Antibody recognition of a Sphingomonas DUF3489 domain-containing protein

The target is a DUF3489 domain-containing protein from Sphingomonas: MAKQTKKLSKSATVKKMLSRGNGATLVEIMKSTGWKEHSCRAFLTGVRKTSNLLKEERPDGKTAYRIEAAPAAARAE

The starting antibody Fv, with heavy (HC) and light (LC) chains each numbered sequentially, is: VH: QVQLVQSGAEVKKPGASVKVSCKASGYTSTNAFIHWVRQAPGQGLEWMGEIDLQDGWTNYNEKFNTRVTMTRDTSTSTVYMELSSLRSEDTAVYYCVLIIINDDLTADLYWGQGTTVTVSS VL: DIQLTQSPSFLSASVGDRVTITCSASTSIDDLEWYQQKPGKAPKLLIYTVSNLISGVPSRFSGSGSGTEFTLTISSLQPEDFATYYCHQEEGYPETFGQGTKLEIK

Modelled complex:
Amino acid sequence: MAKQTKKLSKSATVKKMLSRGNGATLVEIMKSTGWKEHSCRAFLTGVRKTSNLLKEERPDGKTAYRIEAAPAAARAE
Amino acid sequence: QVQLVQSGAEVKKPGASVKVSCKASGYTSTNAFIHWVRQAPGQGLEWMGEIDLQDGWTNYNEKFNTRVTMTRDTSTSTVYMELSSLRSEDTAVYYCVLIIINDDLTADLYWGQGTTVTVSS
Amino acid sequence: DIQLTQSPSFLSASVGDRVTITCSASTSIDDLEWYQQKPGKAPKLLIYTVSNLISGVPSRFSGSGSGTEFTLTISSLQPEDFATYYCHQEEGYPETFGQGTKLEIK
């Protein structure tokens, strides 16, 4: 099995975090990247240019950001 | 060490469904994804969607969203892609792609061998 | 959707030639990849994040560009470079590929 390894940019890493079902909080993004808060917010503004970025409250009360995926409810159940 | 093995070729009639498996083993990370990419004969590559191996979350290309379902069986390290209401234009090679996200901000990529699905009357 | 348009779709060149393939994105992106695919094989990643070569890829391959315009260059074409080349983005959903460039060696 041929292994190919690429280095992830900080931006690619954050976009993957945002693509997960739980998304990411601002604090999680800061911890993952080492960016300051305003840099993370500027990055999220940029993400909105190419993706539908949602701002949602998690069950624990923390605000998380998430890239919207196609809703599962659109499939016939 | 890492192995990514897809199920064998399928021949289907229009209107049927196909379920292709992708067994991913030989790695220890829980931070991984399986993507599905297809390629019709003589055509380019088309991303169908992804499944997060950590929690089962899926993200589908809108083109397929009503017809594609991706699931996982963690006990067998196997992911399934099911495509329903098959049409002749769904004839393609279907690839699973394993992406492992490492702690050092690198990603390891592995392409499956491909599964040929032929839809003909 | 972020559309990727490659040019040319087909290219015939001689061993030793310098070959350039372009990829144009419908919106500005920062992270563009290039894949090589030989007949009957799965695609192989050559270049990630515009210009970084995957380990084992010969140095005659290079990538460049920014914004909406990106290039893959082979500085001295070899017989083993006969393949179809695809640009790819995973910055926006859905992920998309260019339509491909089939490179034939004269």

All complexes here are computer models, and the binding outcomes drawn from them are predictions, not measurements.

1. HC L105G in CDR-H3 and LC E91L in CDR-L3 together give a better predicted binder, which becomes the working design. Glycine keeps the main-chain hydrogen bond to target L8, a bond that needs no side chain. At LC 91, glutamate lay against target K15, whereas leucine rests on S11 of the same helix. LC D30 gains a hydrogen bond to target S11, and LC Y93 takes up the contact with K15. A better fit along this helix may explain the gain, though neither edit can be credited alone.

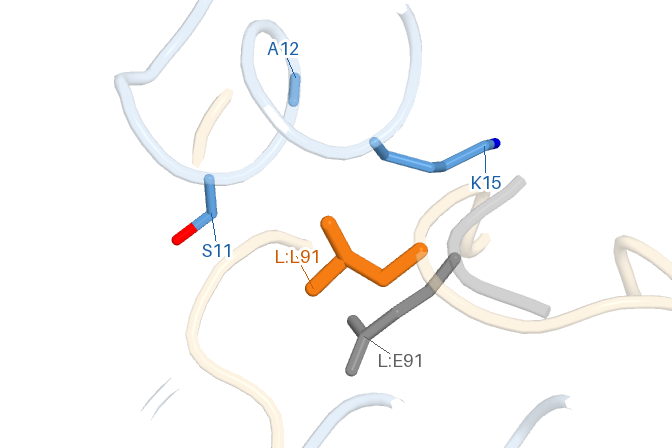
LC E91L beside target S11, A12 and K15, with the old side chain gray, the new one orange and target residues blue. Dashes in these pictures mark polar contacts in a single prediction; some don't hold up in repeat predictions, and the text doesn't count them.

2. LC D30Y in CDR-L1 scores below the working design and is dropped. The aspartate hydrogen-bonds to target S11, while the tyrosine variant cannot be placed reliably on the target. A bulky ring is plausibly a poor substitute for a compact hydrogen-bond acceptor beside this serine.

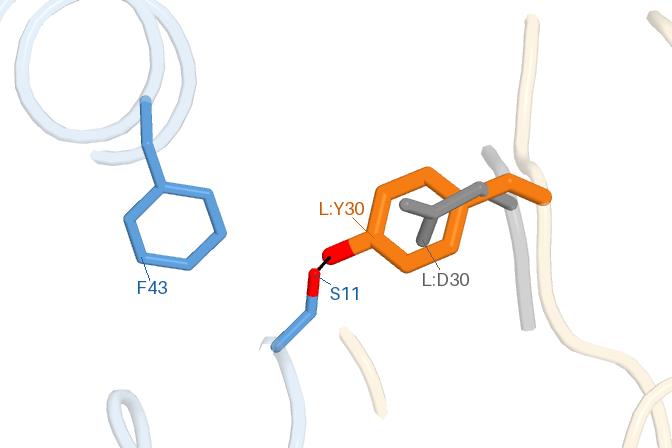
LC D30Y with target S11 and F43.

3. HC D55T in CDR-H2 and HC L109F in CDR-H3 leave predicted binding about the same, and neither is kept. The aspartate only grazes target R20 and G21, so little is lost when threonine finds no lasting partner. Phenylalanine preserves the main-chain bond and packing with target Q4 and also reaches K6, but neighbouring binder residues lose contact with target T5 and A2. These small changes may cancel.

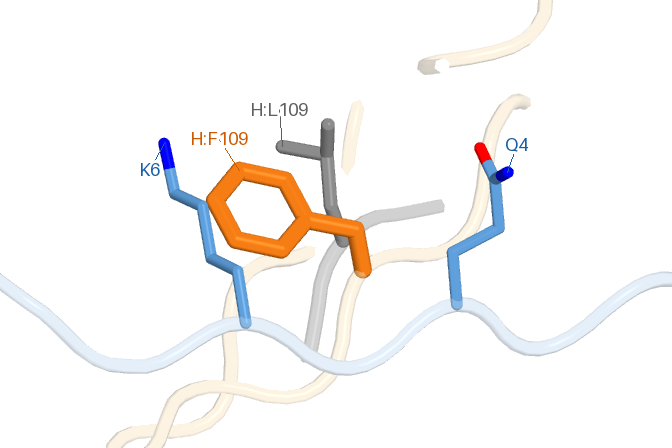
HC L109F with target Q4 and K6.

4. With HC D55N and HC W57F, both in CDR-H2, the design scores about level, so the working design stands. Asparagine brushes target R20 and G21 as lightly as aspartate does. The smaller ring at HC 57 exchanges target S19 and A69 for G21, suggesting that this surface can accommodate an aromatic group in more than one way.

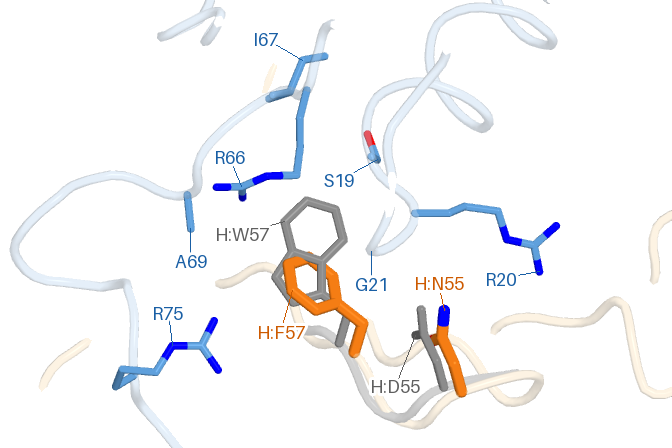
HC W57F and HC D55N near target S19, R20, G21 and A69.

5. HC T58S in CDR-H2 and LC Y93S in CDR-L3 make little difference to the modelled interaction and are set aside. HC 58 stays at the fringe of target A69. Serine at LC 93 gives up the tyrosine's packing against target K15 and I67 and its hydrogen bond to S19, and merely skims T50 and S51. New contacts elsewhere, including a hydrogen bond from HC H35 to target K16, may compensate.

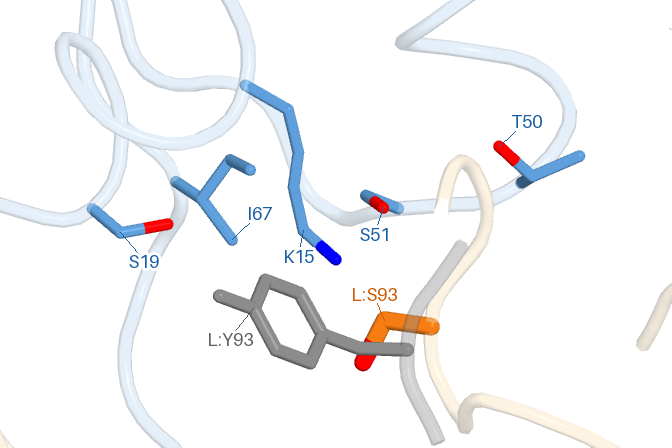
LC Y93S among target K15, S19, T50, S51 and I67.

6. HC D108E in CDR-H3 is predicted to bind about as tightly as the working design and is not adopted. The longer acid retains the packing and salt bridge with target K3 but loses the hydrogen bond to T5. That bond appears dispensable here, perhaps offset by new contacts such as HC A107 against target K6.

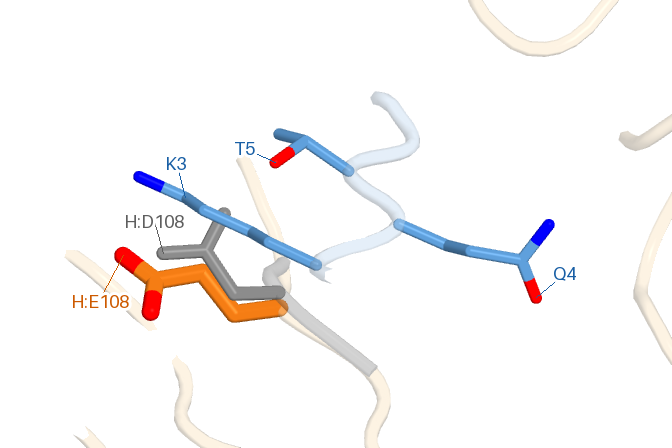
HC D108E with target K3, Q4 and T5.

7. HC I101V and HC L109M, both in CDR-H3, yield a poorer predicted binder and are discarded. Methionine reproduces the leucine's contacts with target Q4. Valine, one carbon shorter than isoleucine, no longer packs against target K16 and scarcely reaches L8. Lost nonpolar packing at HC 101 is the likelier cause, although the step does not separate the edits.

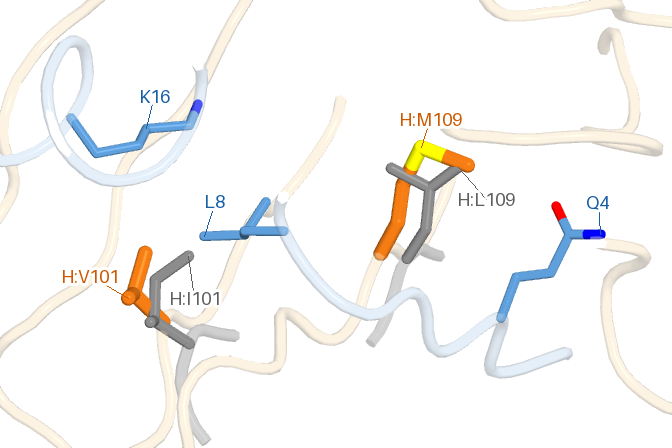
HC L109M and HC I101V with target Q4, L8 and K16.

8. With HC D108W in CDR-H3 and LC E95W in CDR-L3, the modelled interaction gets weaker, and both acids stay. HC D108 forms a salt bridge with target K3, and LC E95 another with target K15. The variant has no dependable pose, but replacing the partners of these lysines with large neutral rings probably sacrifices charge complementarity.

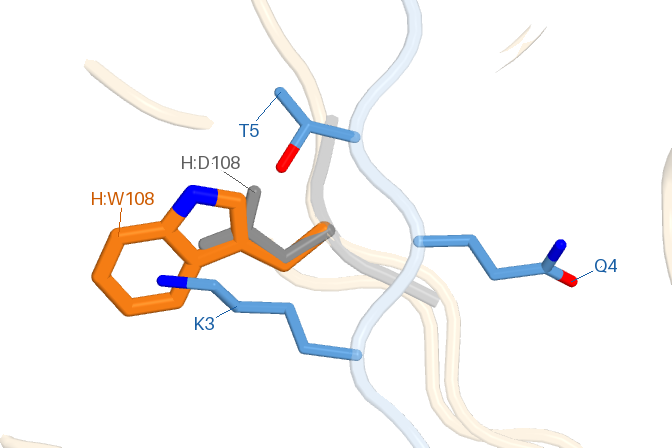
HC D108W with target K3, Q4 and T5.

9. HC Y110L in CDR-H3 paired with LC G92T in CDR-L3 scores below the working design and is not kept. Tyrosine spans target M1, A2 and K3, whereas leucine misses K3, and framework residue HC L4 also loses its hold on target M1. Threonine settles against target T50, which glycine hardly reached. Reduced coverage of the target's N-terminus may outweigh that addition.

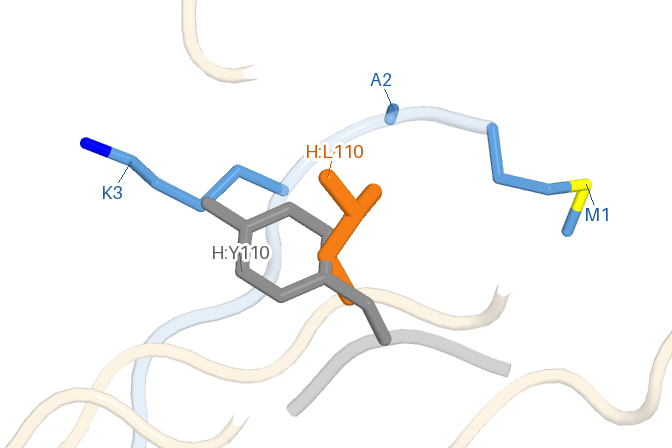
HC Y110L with target M1, A2 and K3.

10. HC D52L in CDR-H2 is predicted to bind far more tightly and joins the working design. Leucine replaces a salt bridge to target R20 with packing against the same residue, and the hydrogen bonds from HC N31 and HC Q54 to that arginine also disappear. In return, HC F33 meets target S19, HC W57 hydrogen-bonds to the backbone of target I67, and LC E90 pairs with target K16. The gain belongs to this single edit. Arginine offers nonpolar surface as well as charge, and covering it may avoid the cost of desolvating an aspartate while letting nearby residues fit better.

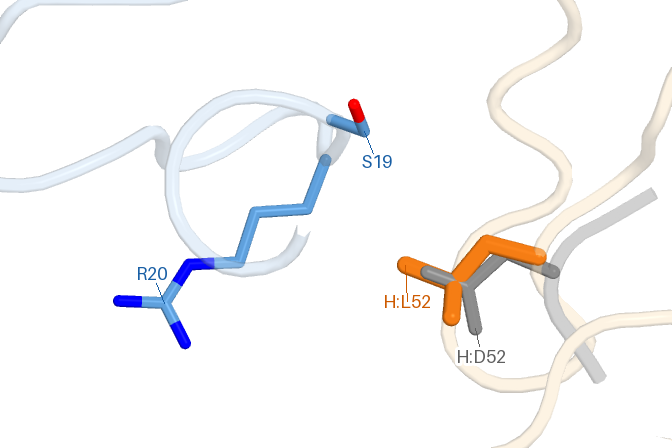
HC D52L with target S19 and R20.

11. HC D55Y and HC W57N make a far poorer predicted binder, and the working design is unchanged. Tyrosine trades the aspartate's hydrogen bond to the backbone of target G21 for contact with S19. Asparagine finds no stable partner, where tryptophan covered target S19, R20 and I67 and bonded to the I67 backbone. Since phenylalanine is tolerated in step 4, the loss of hydrophobic surface at HC 57 is a reasonable suspect, though HC 55 may contribute.

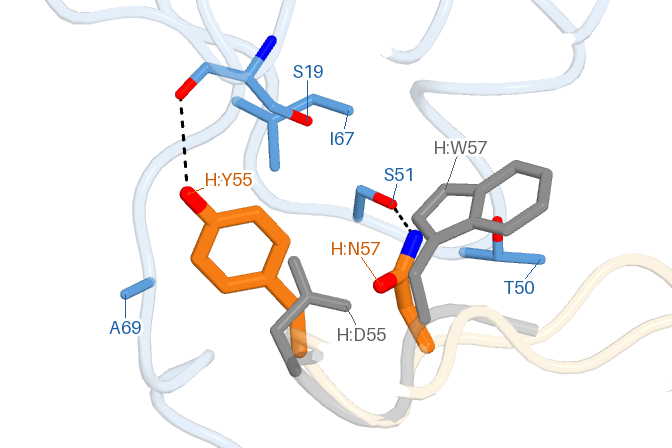
HC W57N and HC D55Y near target S19, I67 and A69, with the old binder superimposed on the new pose.

12. HC W57L and HC T58V score about even with the working design and are not carried forward. Leucine surrenders the tryptophan's contacts and lies against target A69. Valine, where threonine only skirted A69, packs against target A70 and A72, and new main-chain bonds join HC V58 to target A70 and HC G56 to target A72. The loop seems to find an alternative grip of similar value.

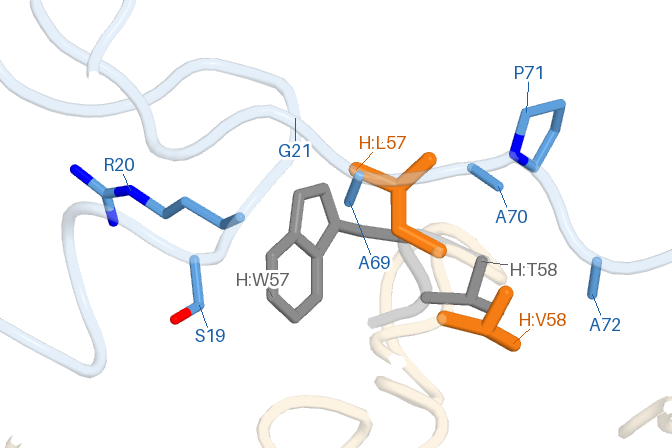
HC W57L and HC T58V near target S19, R20, A69, A70 and A72.

13. HC T58F in CDR-H2 with HC A107Y in CDR-H3 is predicted to bind much more weakly and is dropped. No trustworthy pose emerges, so only the old contacts offer guidance. HC T58 is peripheral, whereas HC A107 makes a main-chain bond to target K6 and tucks its methyl group against L8. A tyrosine there could crowd the paired backbones apart.

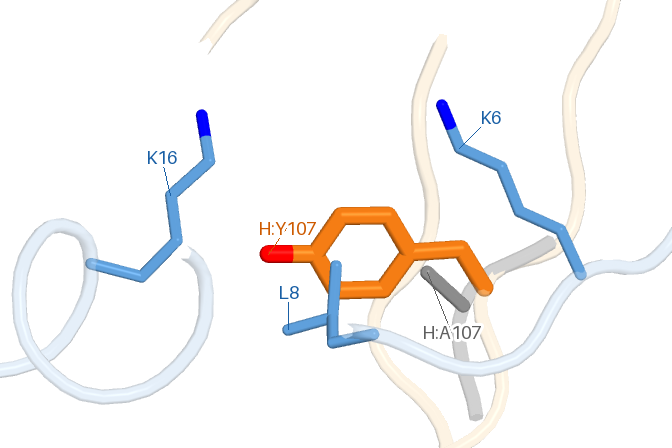
HC A107Y with target K6, L8 and K16.

14. HC G105P in CDR-H3 and LC I54N in CDR-L2 score far below the working design, and neither is retained. The variant's placement is uncertain. Proline restricts the backbone and lacks an amide hydrogen, so it could disrupt the bond to target L8 that both leucine and glycine support. Asparagine puts a polar group where isoleucine packs against target Q4 and K6. Either edit could be responsible.

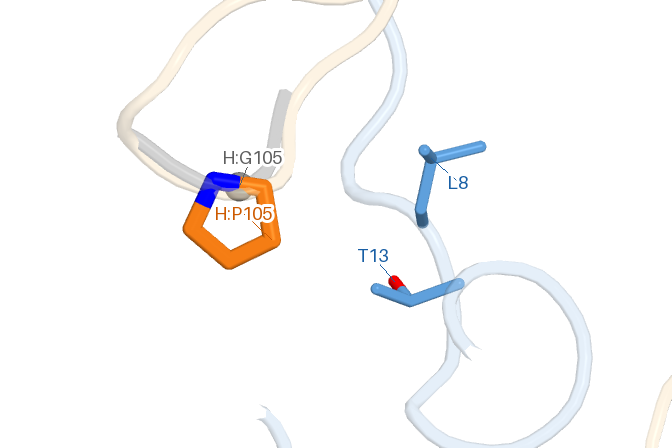
HC G105P with target L8 and T13.

15. The modelled interaction gets much weaker with HC Y110P and LC I54F, and the pair is discarded. Again the complex cannot be modelled with confidence. Proline removes the ring that covers target M1 to K3 and may distort the adjoining backbone pairing, while phenylalanine may be too large for the isoleucine's place beside target Q4 and K6.

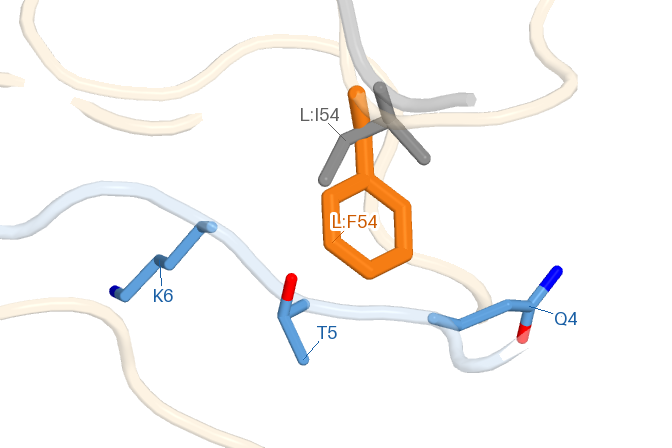
LC I54F with target Q4, T5 and K6.

16. HC T58W in CDR-H2 and LC D30E in CDR-L1 score above the working design, and both are kept. Tryptophan lies against target A69 and R75, where threonine made only glancing contact with A69. Glutamate preserves the hydrogen bond to target S11, although LC D31 loses its packing against target S9. The added surface at HC 58 is a plausible source of the gain, but neither edit is tested alone.

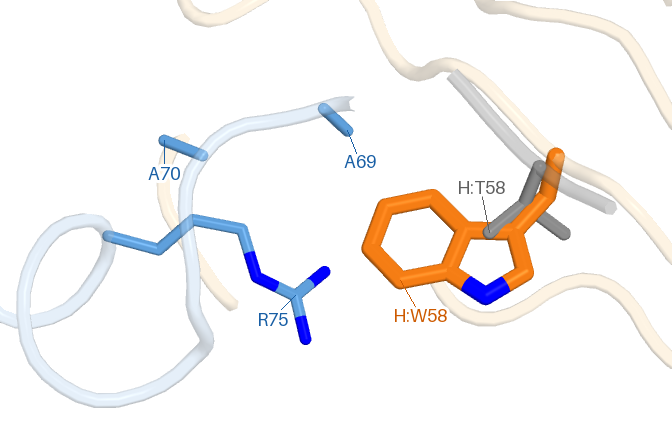
HC T58W with target A69, A70 and R75.

The best design overall carries HC D52L, T58W and L105G with LC D30E and E91L. It is a far better predicted binder than the start, and its interface is modelled with confidence.

Its sequence is: VH: QVQLVQSGAEVKKPGASVKVSCKASGYTSTNAFIHWVRQAPGQGLEWMGEILLQDGWWNYNEKFNTRVTMTRDTSTSTVYMELSSLRSEDTAVYYCVLIIINDDGTADLYWGQGTTVTVSS VL: DIQLTQSPSFLSASVGDRVTITCSASTSIEDLEWYQQKPGKAPKLLIYTVSNLISGVPSRFSGSGSGTEFTLTISSLQPEDFATYYCHQELGYPETFGQGTKLEIK

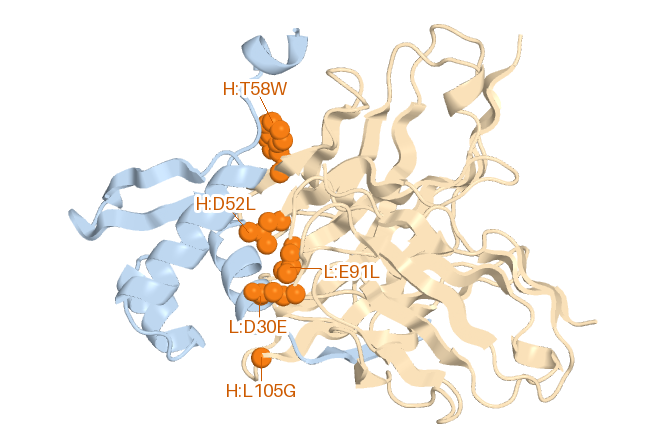
The whole final complex, with the target pale blue, the binder pale orange and side chains that differ from the start as orange spheres.

The predictions favor a binder that pairs its CDR-H3 backbone with the target's N-terminal strand and the residue just beyond it, joining HC 105, 107 and 109 to target L8, K6 and Q4. Around this pairing they favor a small side chain at HC 107, isoleucines at HC 101 and LC 54, and a broad aromatic ring at HC 110, although these preferences are inferred from paired edits. The target's lysines are met by acids: HC 108 for K3, LC 33 and LC 90 for K6, and LC 95 for K15. Beside target S11, the favored arrangement is an acidic hydrogen-bond acceptor at LC 30 and leucine at LC 91.

In CDR-H2, the predictions favor hydrophobic packing. The clearest case is HC 52, where leucine against target R20 scores far above a salt-bridging aspartate. HC 57 accommodates aromatic or aliphatic side chains, and tryptophan at HC 58 extends the contact over target A69 and R75. The changes to avoid are those that accompany weaker predicted binding: proline at HC 105 or HC 110, tyrosine at HC 107 or LC 30, a shorter side chain at HC 101, a small polar residue at HC 57, and bulky neutral replacements for the acids facing target K3 and K15.